Designing a minibinder for a glyoxalase-family protein

The target is a glyoxalase/fosfomycin resistance/dioxygenase domain-containing protein from Gammaproteobacteria, possibly just one domain of it. Its binding site spans several strands and neighboring loops.

Target sequence: MTVENALAGIAVTDATAAAKWYGQLIGIPGQQTMPGLYEWSLPRGGVLQVFEDAQRAGSSSVTFSVLDLDAHIAQFEQQGIPIGQQTRTDDVSTATIEDPDGNQVVIAEQHTDKVAR

The 79-residue starting binder, our initial lead: SKYAVLELSSPGVSNAQVVDKDELDEEEIRVAARIVVQIFAVQLQGMKDKGLGYTEERIEEIMAEARERAEAFVDEVLQ

All structures and binding effects here, however plausible, are computed rather than measured. Mutations are always in the binder.

1. Q: What happens to predicted affinity with glutamate in place of Gln43, in the first helix?

A: It rises, and this becomes the current lead. Gln43 hydrogen-bonds to target Ser61 and Thr63. Glutamate keeps Thr63, gives up Ser61 and adds a backbone hydrogen bond with target Gln104. Its carboxylate, a strong acceptor, probably suits this polar patch.

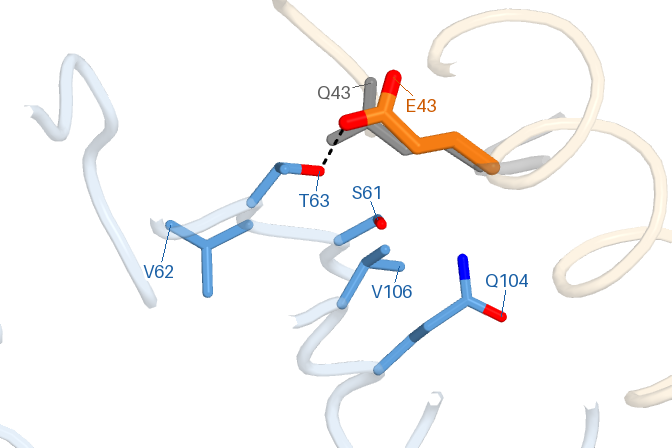
Glutamate in place of Gln43 near target Ser61, Thr63 and Gln104, with the old side chain gray, the new orange and target residues blue. These views use one predicted model apiece and draw its polar contacts as dashes; a bond that most other predictions lack is treated as absent in the text.

2. Q: What is the predicted binding consequence of glutamine in place of Ala32, in the first helix?

A: Negligible. Packing against target Val115 gives way to a hydrogen bond with target Gln110, apparently an even trade. Alanine stays.

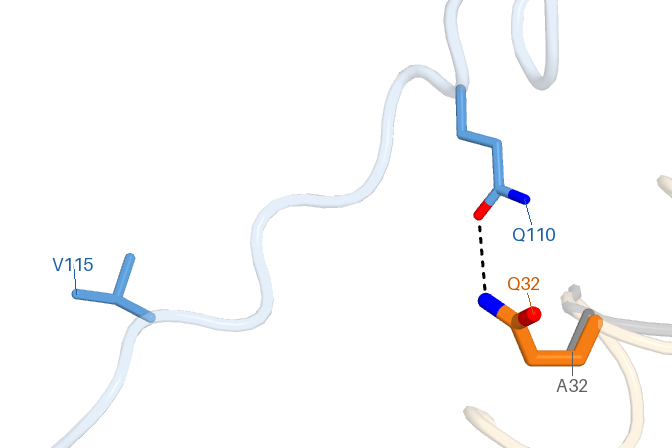
Glutamine in place of Ala32, with target Gln110 and Val115.

3. Q: With arginine in place of Val13 and serine in place of Gly46, can the variant out-bind the current lead?

A: No, it is predicted to fall far short. Val13, in the second strand, only grazes target Ser61, while helical Gly46 grazes target Gln85 and Gln104. Larger side chains may crowd these spots, but no reliable pose emerges to show it.

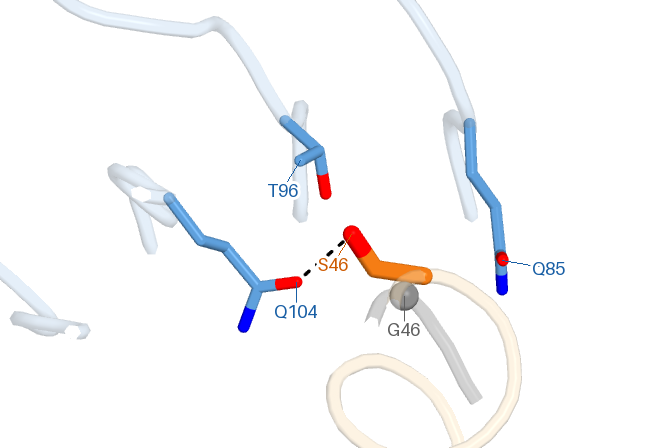
Serine in place of Gly46, with target Gln85, Thr96 and Gln104.

4. Q: Are asparagine in place of Val13 and glutamine in place of Glu43 predicted to improve on the current lead?

A: No, they are a step backward. Asn13 makes only glancing contact. Gln43 keeps target Thr63 but loses Gln104, and binder Lys50 loses its salt bridge to target Glu98, despite some new contacts nearby. This fits the first trial's preference for glutamate, though Asn13 may contribute.

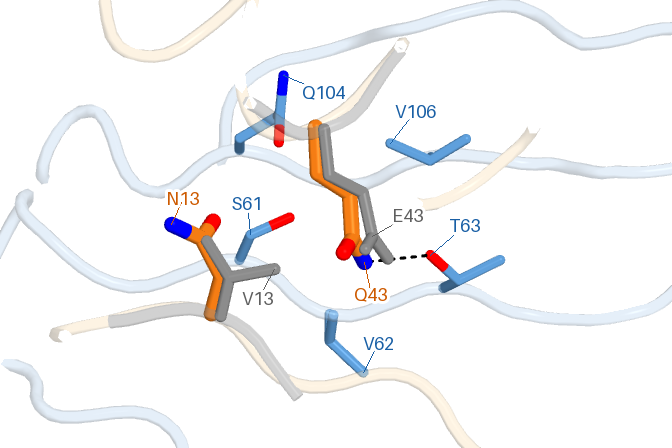
Glutamine in place of Glu43 and asparagine in place of Val13, with target Ser61, Thr63 and Gln104.

5. Q: Do methionine in place of Gln17 and phenylalanine in place of Glu43 hurt predicted binding?

A: Yes, severely, and the pose becomes uncertain. Gln17, in the second strand, hydrogen-bonds to target Gln110, as Glu43 does to target Thr63. Neither greasy replacement offers comparable hydrogen bonding, so either could be responsible.

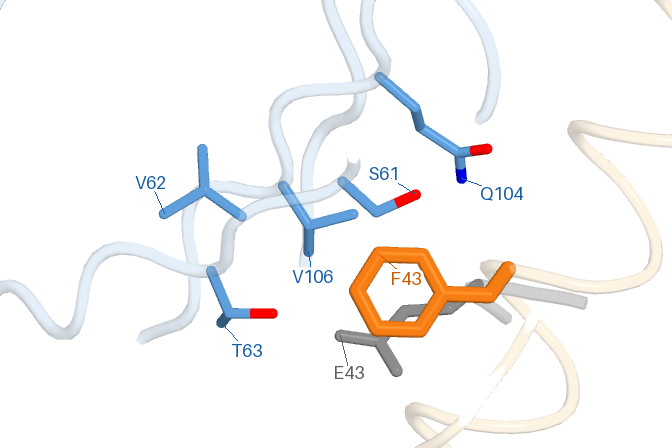
Phenylalanine in place of Glu43, with target Ser61, Thr63 and Gln104.

6. Q: What happens to predicted affinity with phenylalanine in place of Leu52, in a loop?

A: It holds steady. Both side chains rest against target Ser59, and although binder Met47 now packs against target Gln104, the ring seems to add little. Leucine stays.

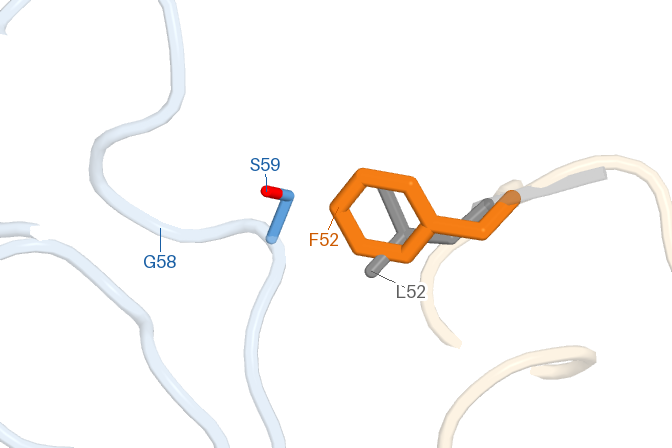
Phenylalanine in place of Leu52, with target Gly58 and Ser59.

7. Q: What is the predicted binding consequence of leucine in place of Ile39 and arginine in place of Gln45, both in the first helix?

A: Minimal. Leucine keeps isoleucine's packing with target Thr63 and Ala108 but loses Val92, while Arg45 gives up a marginal touch on target Gln85. The similar hydrophobic bulk at 39 appears tolerated, but neither mutation is kept.

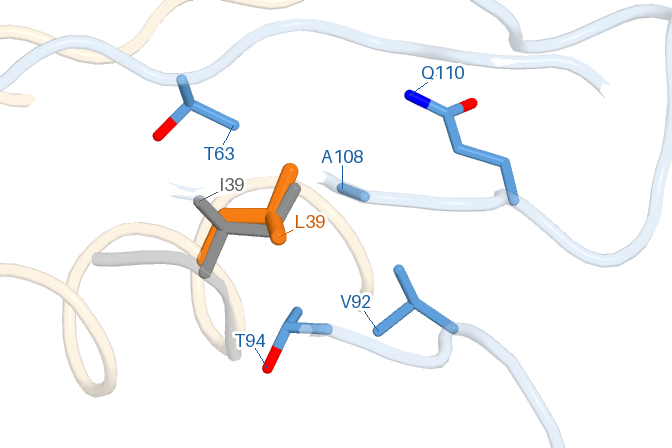
Leucine in place of Ile39, with target Thr63, Val92 and Ala108.

8. Q: With lysine in place of Glu28, in the first helix, can the variant out-bind the current lead?

A: No, it is predicted to fall well short. Glu28 packs against target Lys114 and forms a salt bridge with it, whereas lysine merely lies against target Val115. Swapping attraction for like-charge repulsion is the likely cost.

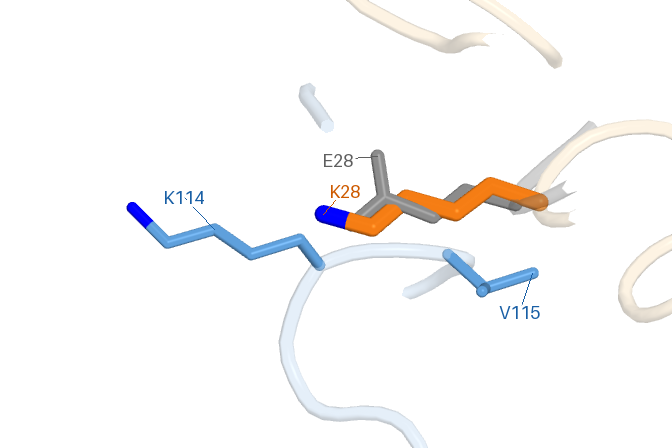
Lysine in place of Glu28, with target Lys114 and Val115.

9. Q: Are threonine in place of Asn15 and leucine in place of Met47 predicted to improve on the current lead?

A: Yes, and both are carried forward. Position 15, in the second strand, has no lasting target contact either way. Helical Met47 only skims the surface, whereas leucine settles against target Ser61. Binder Val13 and Glu43 now pack there too, and Glu43 hydrogen-bonds to it. A snugger fit may explain the gain, but neither mutation is tested alone.

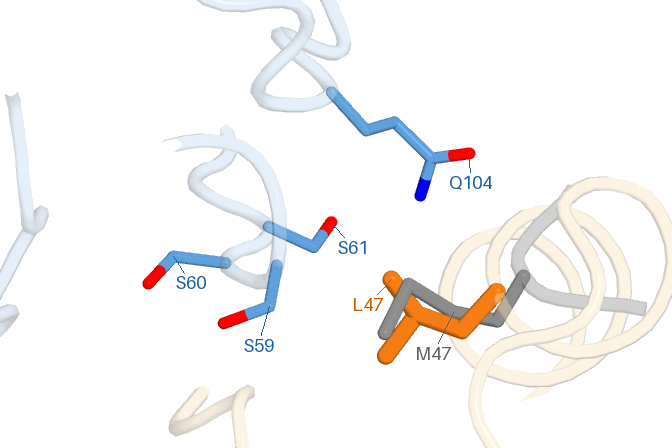
Leucine in place of Met47, with target Ser59, Ser60, Ser61 and Gln104.

10. Q: Do glutamine in place of Gly12 and isoleucine in place of Ser14 hurt predicted binding?

A: Yes, badly. The backbone hydrogen bond between loop residue Gly12 and target Ser61 disappears, as do the Glu43 hydrogen bond and Leu47 packing with that serine. Ile14 loses a faint contact with target Leu7. Glycine's small size and flexibility may permit the close approach, though the two effects cannot be separated.

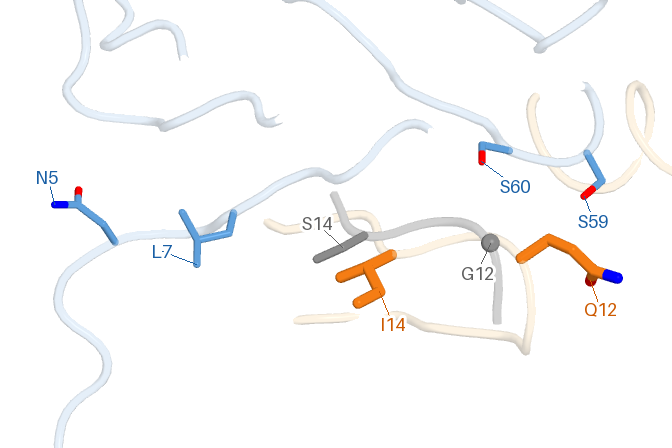
Glutamine in place of Gly12 and isoleucine in place of Ser14, with target Leu7, Ser59 and Ser60.

11. Q: What happens to predicted affinity with serine in place of Asp25 and asparagine in place of Ile35?

A: It falls sharply. Loop position 25 makes no steady target contact. Helical Ile35 packs against target Asp91, Val92 and Gln110. Asparagine still reaches them, now hydrogen-bonding to Gln110, but binder Gln38 loses its hydrogen bonds to target Thr89 and Asp91. Lost hydrophobic bulk at 35 is the likelier cause.

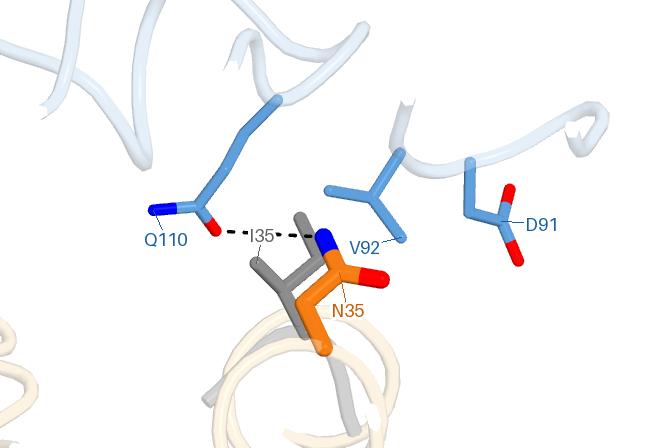
Asparagine in place of Ile35, with target Asp91, Val92 and Gln110.

12. Q: What is the predicted binding consequence of methionine in place of Val42, in the first helix?

A: Decline, and a steep one. Valine packs against target Thr87 and Val106; methionine keeps Val106 but trades Thr87 for Thr94. That exchange alone hardly explains the drop, though the longer chain may fit poorly.

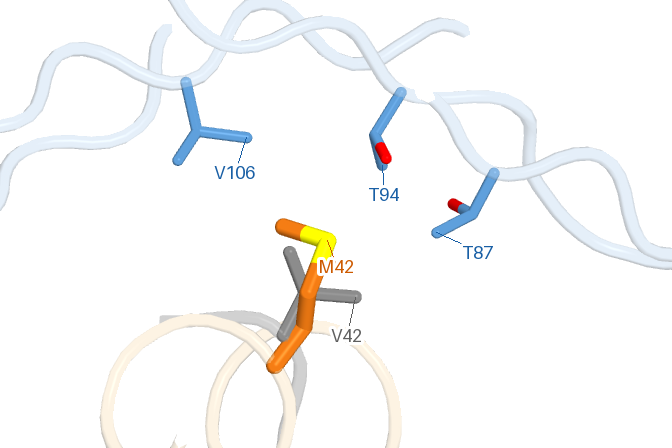
Methionine in place of Val42, with target Thr87, Thr94 and Val106.

13. Q: With isoleucine in place of Val5 and arginine in place of Glu28, can the variant out-bind the current lead?

A: No, it is predicted to trail far behind, without a trustworthy pose. Val5, in the first strand, packs against target Val3. Glu28 only brushes target Val115 in this lead, but the result with lysine casts suspicion on the positive charge.

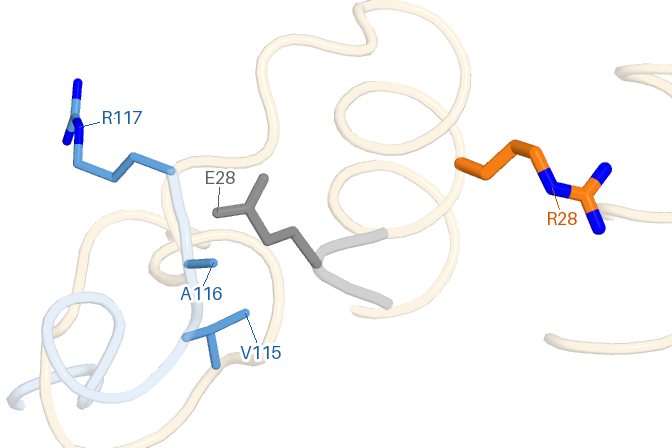
Arginine in place of Glu28, overlaid on the lead's pose, with target Val115, Ala116 and Arg117.

14. Q: Are valine in place of Ala16 and aspartate in place of Glu43 predicted to improve on the current lead?

A: No, they are a long step backward, with no dependable pose. Aspartate keeps the charge but may be too short to reach target Ser61 and Thr63. Alternatively, valine may crowd the second strand where Ala16 lightly touches target Ala6.

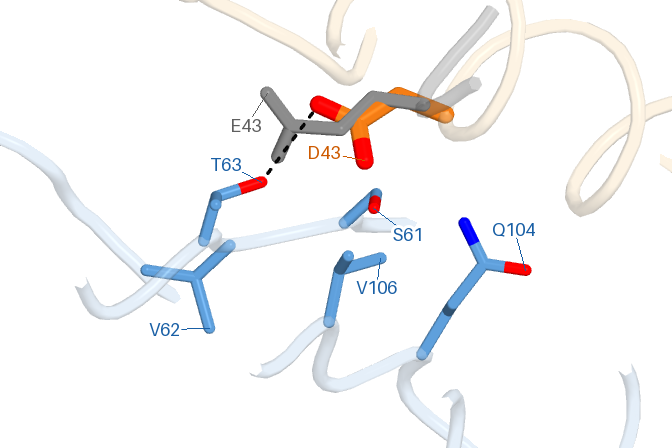
Aspartate in place of Glu43, with target Ser61, Thr63 and Gln104.

15. Q: Do tyrosine in place of Val18 and methionine in place of Leu47 hurt predicted binding?

A: No, they help, giving a new lead. Val18, in the second strand, scarcely reaches target Arg44, but tyrosine packs against it, and binder Tyr3 joins in. Aromatic rings pair well with arginine's flat, charged end. Since Met47 reverts to glancing contact, tyrosine is the likelier source of the gain.

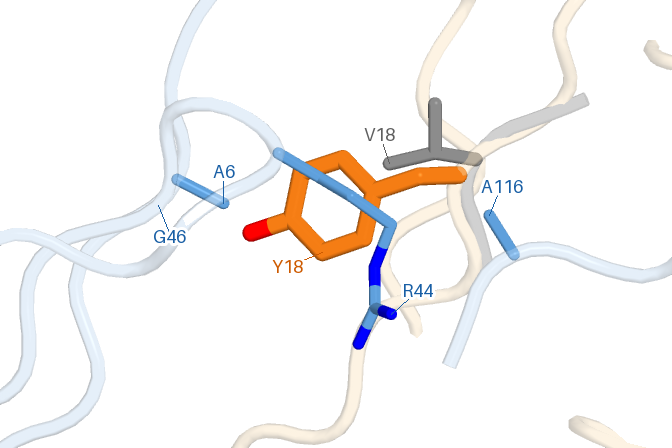
Tyrosine in place of Val18, with target Ala6, Arg44 and Ala116.

16. Q: What happens to predicted affinity with leucine in place of Tyr3 and valine in place of Tyr18?

A: It drops steeply. Both tyrosines pack against target Arg44, and neither replacement holds any target contact. This supports a role for the rings without revealing which matters more.

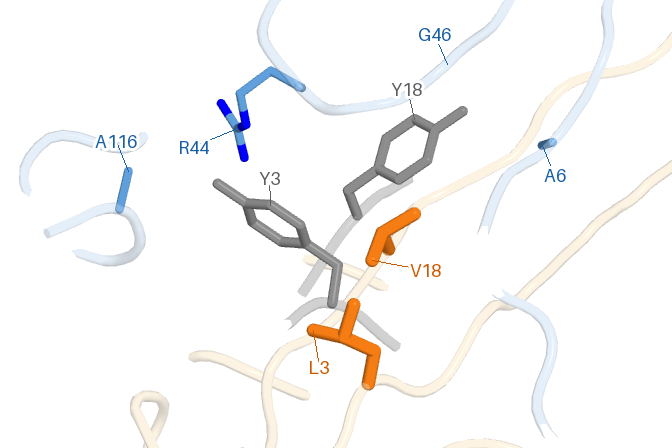
Valine in place of Tyr18 and leucine in place of Tyr3, with target Ala6, Arg44 and Ala116.

17. Q: What is the predicted binding consequence of asparagine in place of Arg34 and leucine in place of Glu43?

A: Collapse, with the pose left in doubt. Helical Arg34 forms a salt bridge with target Asp91, and Glu43 hydrogen-bonds to target Ser61 and Thr63. Asparagine lacks the charge and leucine the polar tip, so both are plausible causes.

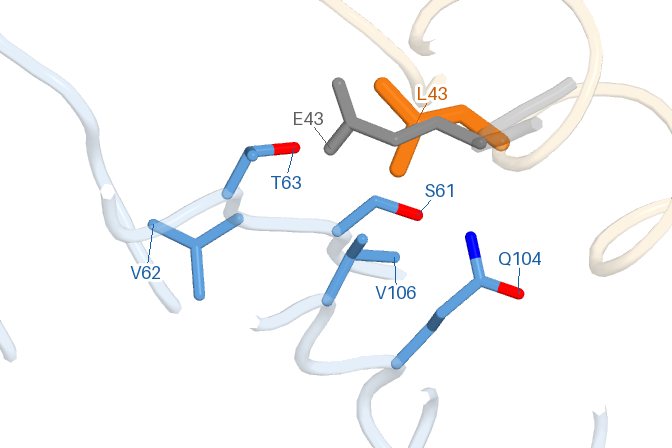
Leucine in place of Glu43, with target Ser61, Thr63 and Gln104.

18. Q: With leucine in place of Ala16 and arginine in place of Glu28, can the variant out-bind the current lead?

A: No, it is predicted to bind far worse, in no well-defined pose. Arginine cannot reproduce Glu28's salt bridge to target Lys114. Leucine may also be too bulky beside target Ala6, though position 16 is never changed alone.

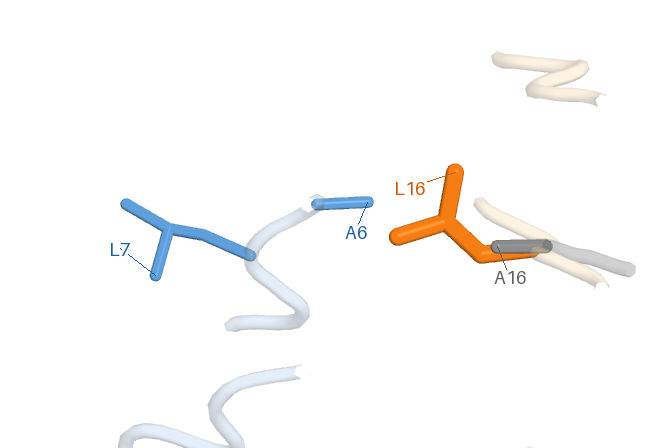
Leucine in place of Ala16, overlaid on the lead's pose, with target Ala6 and Leu7.

19. Q: Is aspartate in place of Glu76, in the second helix, predicted to improve on the current lead?

A: No, they are roughly equal. Neither residue steadily contacts the target, and the charge is unchanged. Glutamate stays.

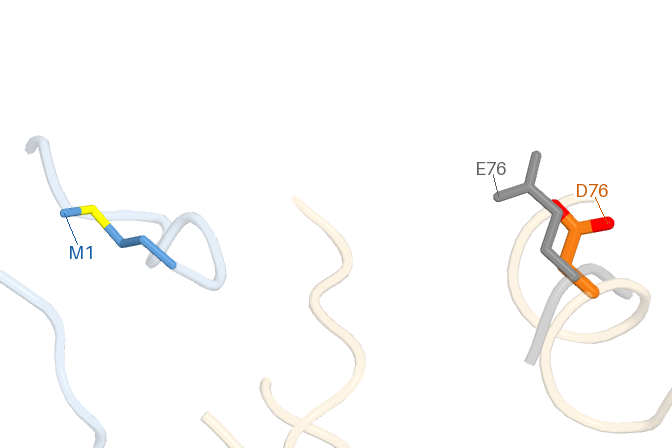
Aspartate in place of Glu76, with target Met1.

The best design comes from trial 15 and carries threonine in place of Asn15, tyrosine in place of Val18 and glutamate in place of Gln43. It has a confidently modelled interface and is predicted to bind far better than the start.

Final sequence: SKYAVLELSSPGVSTAQYVDKDELDEEEIRVAARIVVQIFAVELQGMKDKGLGYTEERIEEIMAEARERAEAFVDEVLQ

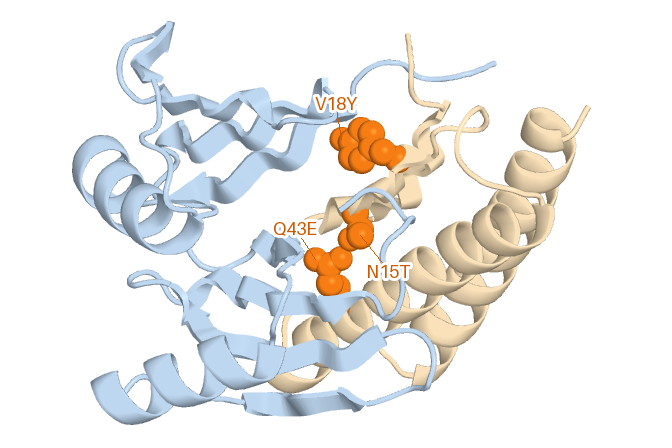
The final complex, with the target pale blue, the binder pale orange and side chains differing from the start as orange spheres.

What does this target want? Along the binder's first helix, the predictions favor glutamate at 43 for target Ser61, Thr63 and Gln104, an acid at 28 for target Lys114, and compact valine at 42 against target Val106. They also favor branched hydrophobic side chains at 35 and 39, near target Thr63 and Val92. Outside the helix, they favor aromatic rings at 3 and 18 against target Arg44, and glycine at 12 beside target Ser61.

Binder Gln17, Arg34, Gln38 and Lys50 supply further polar contacts worth preserving, though none is tested alone. Positions 32, 52 and 76 tolerate the substitutions tried. The clearest things to avoid are positive charge at 28 and a long side chain at 42. Paired mutations also caution against a polar residue at 35, extra bulk at 12 or 16, and shorter or hydrophobic side chains at 43.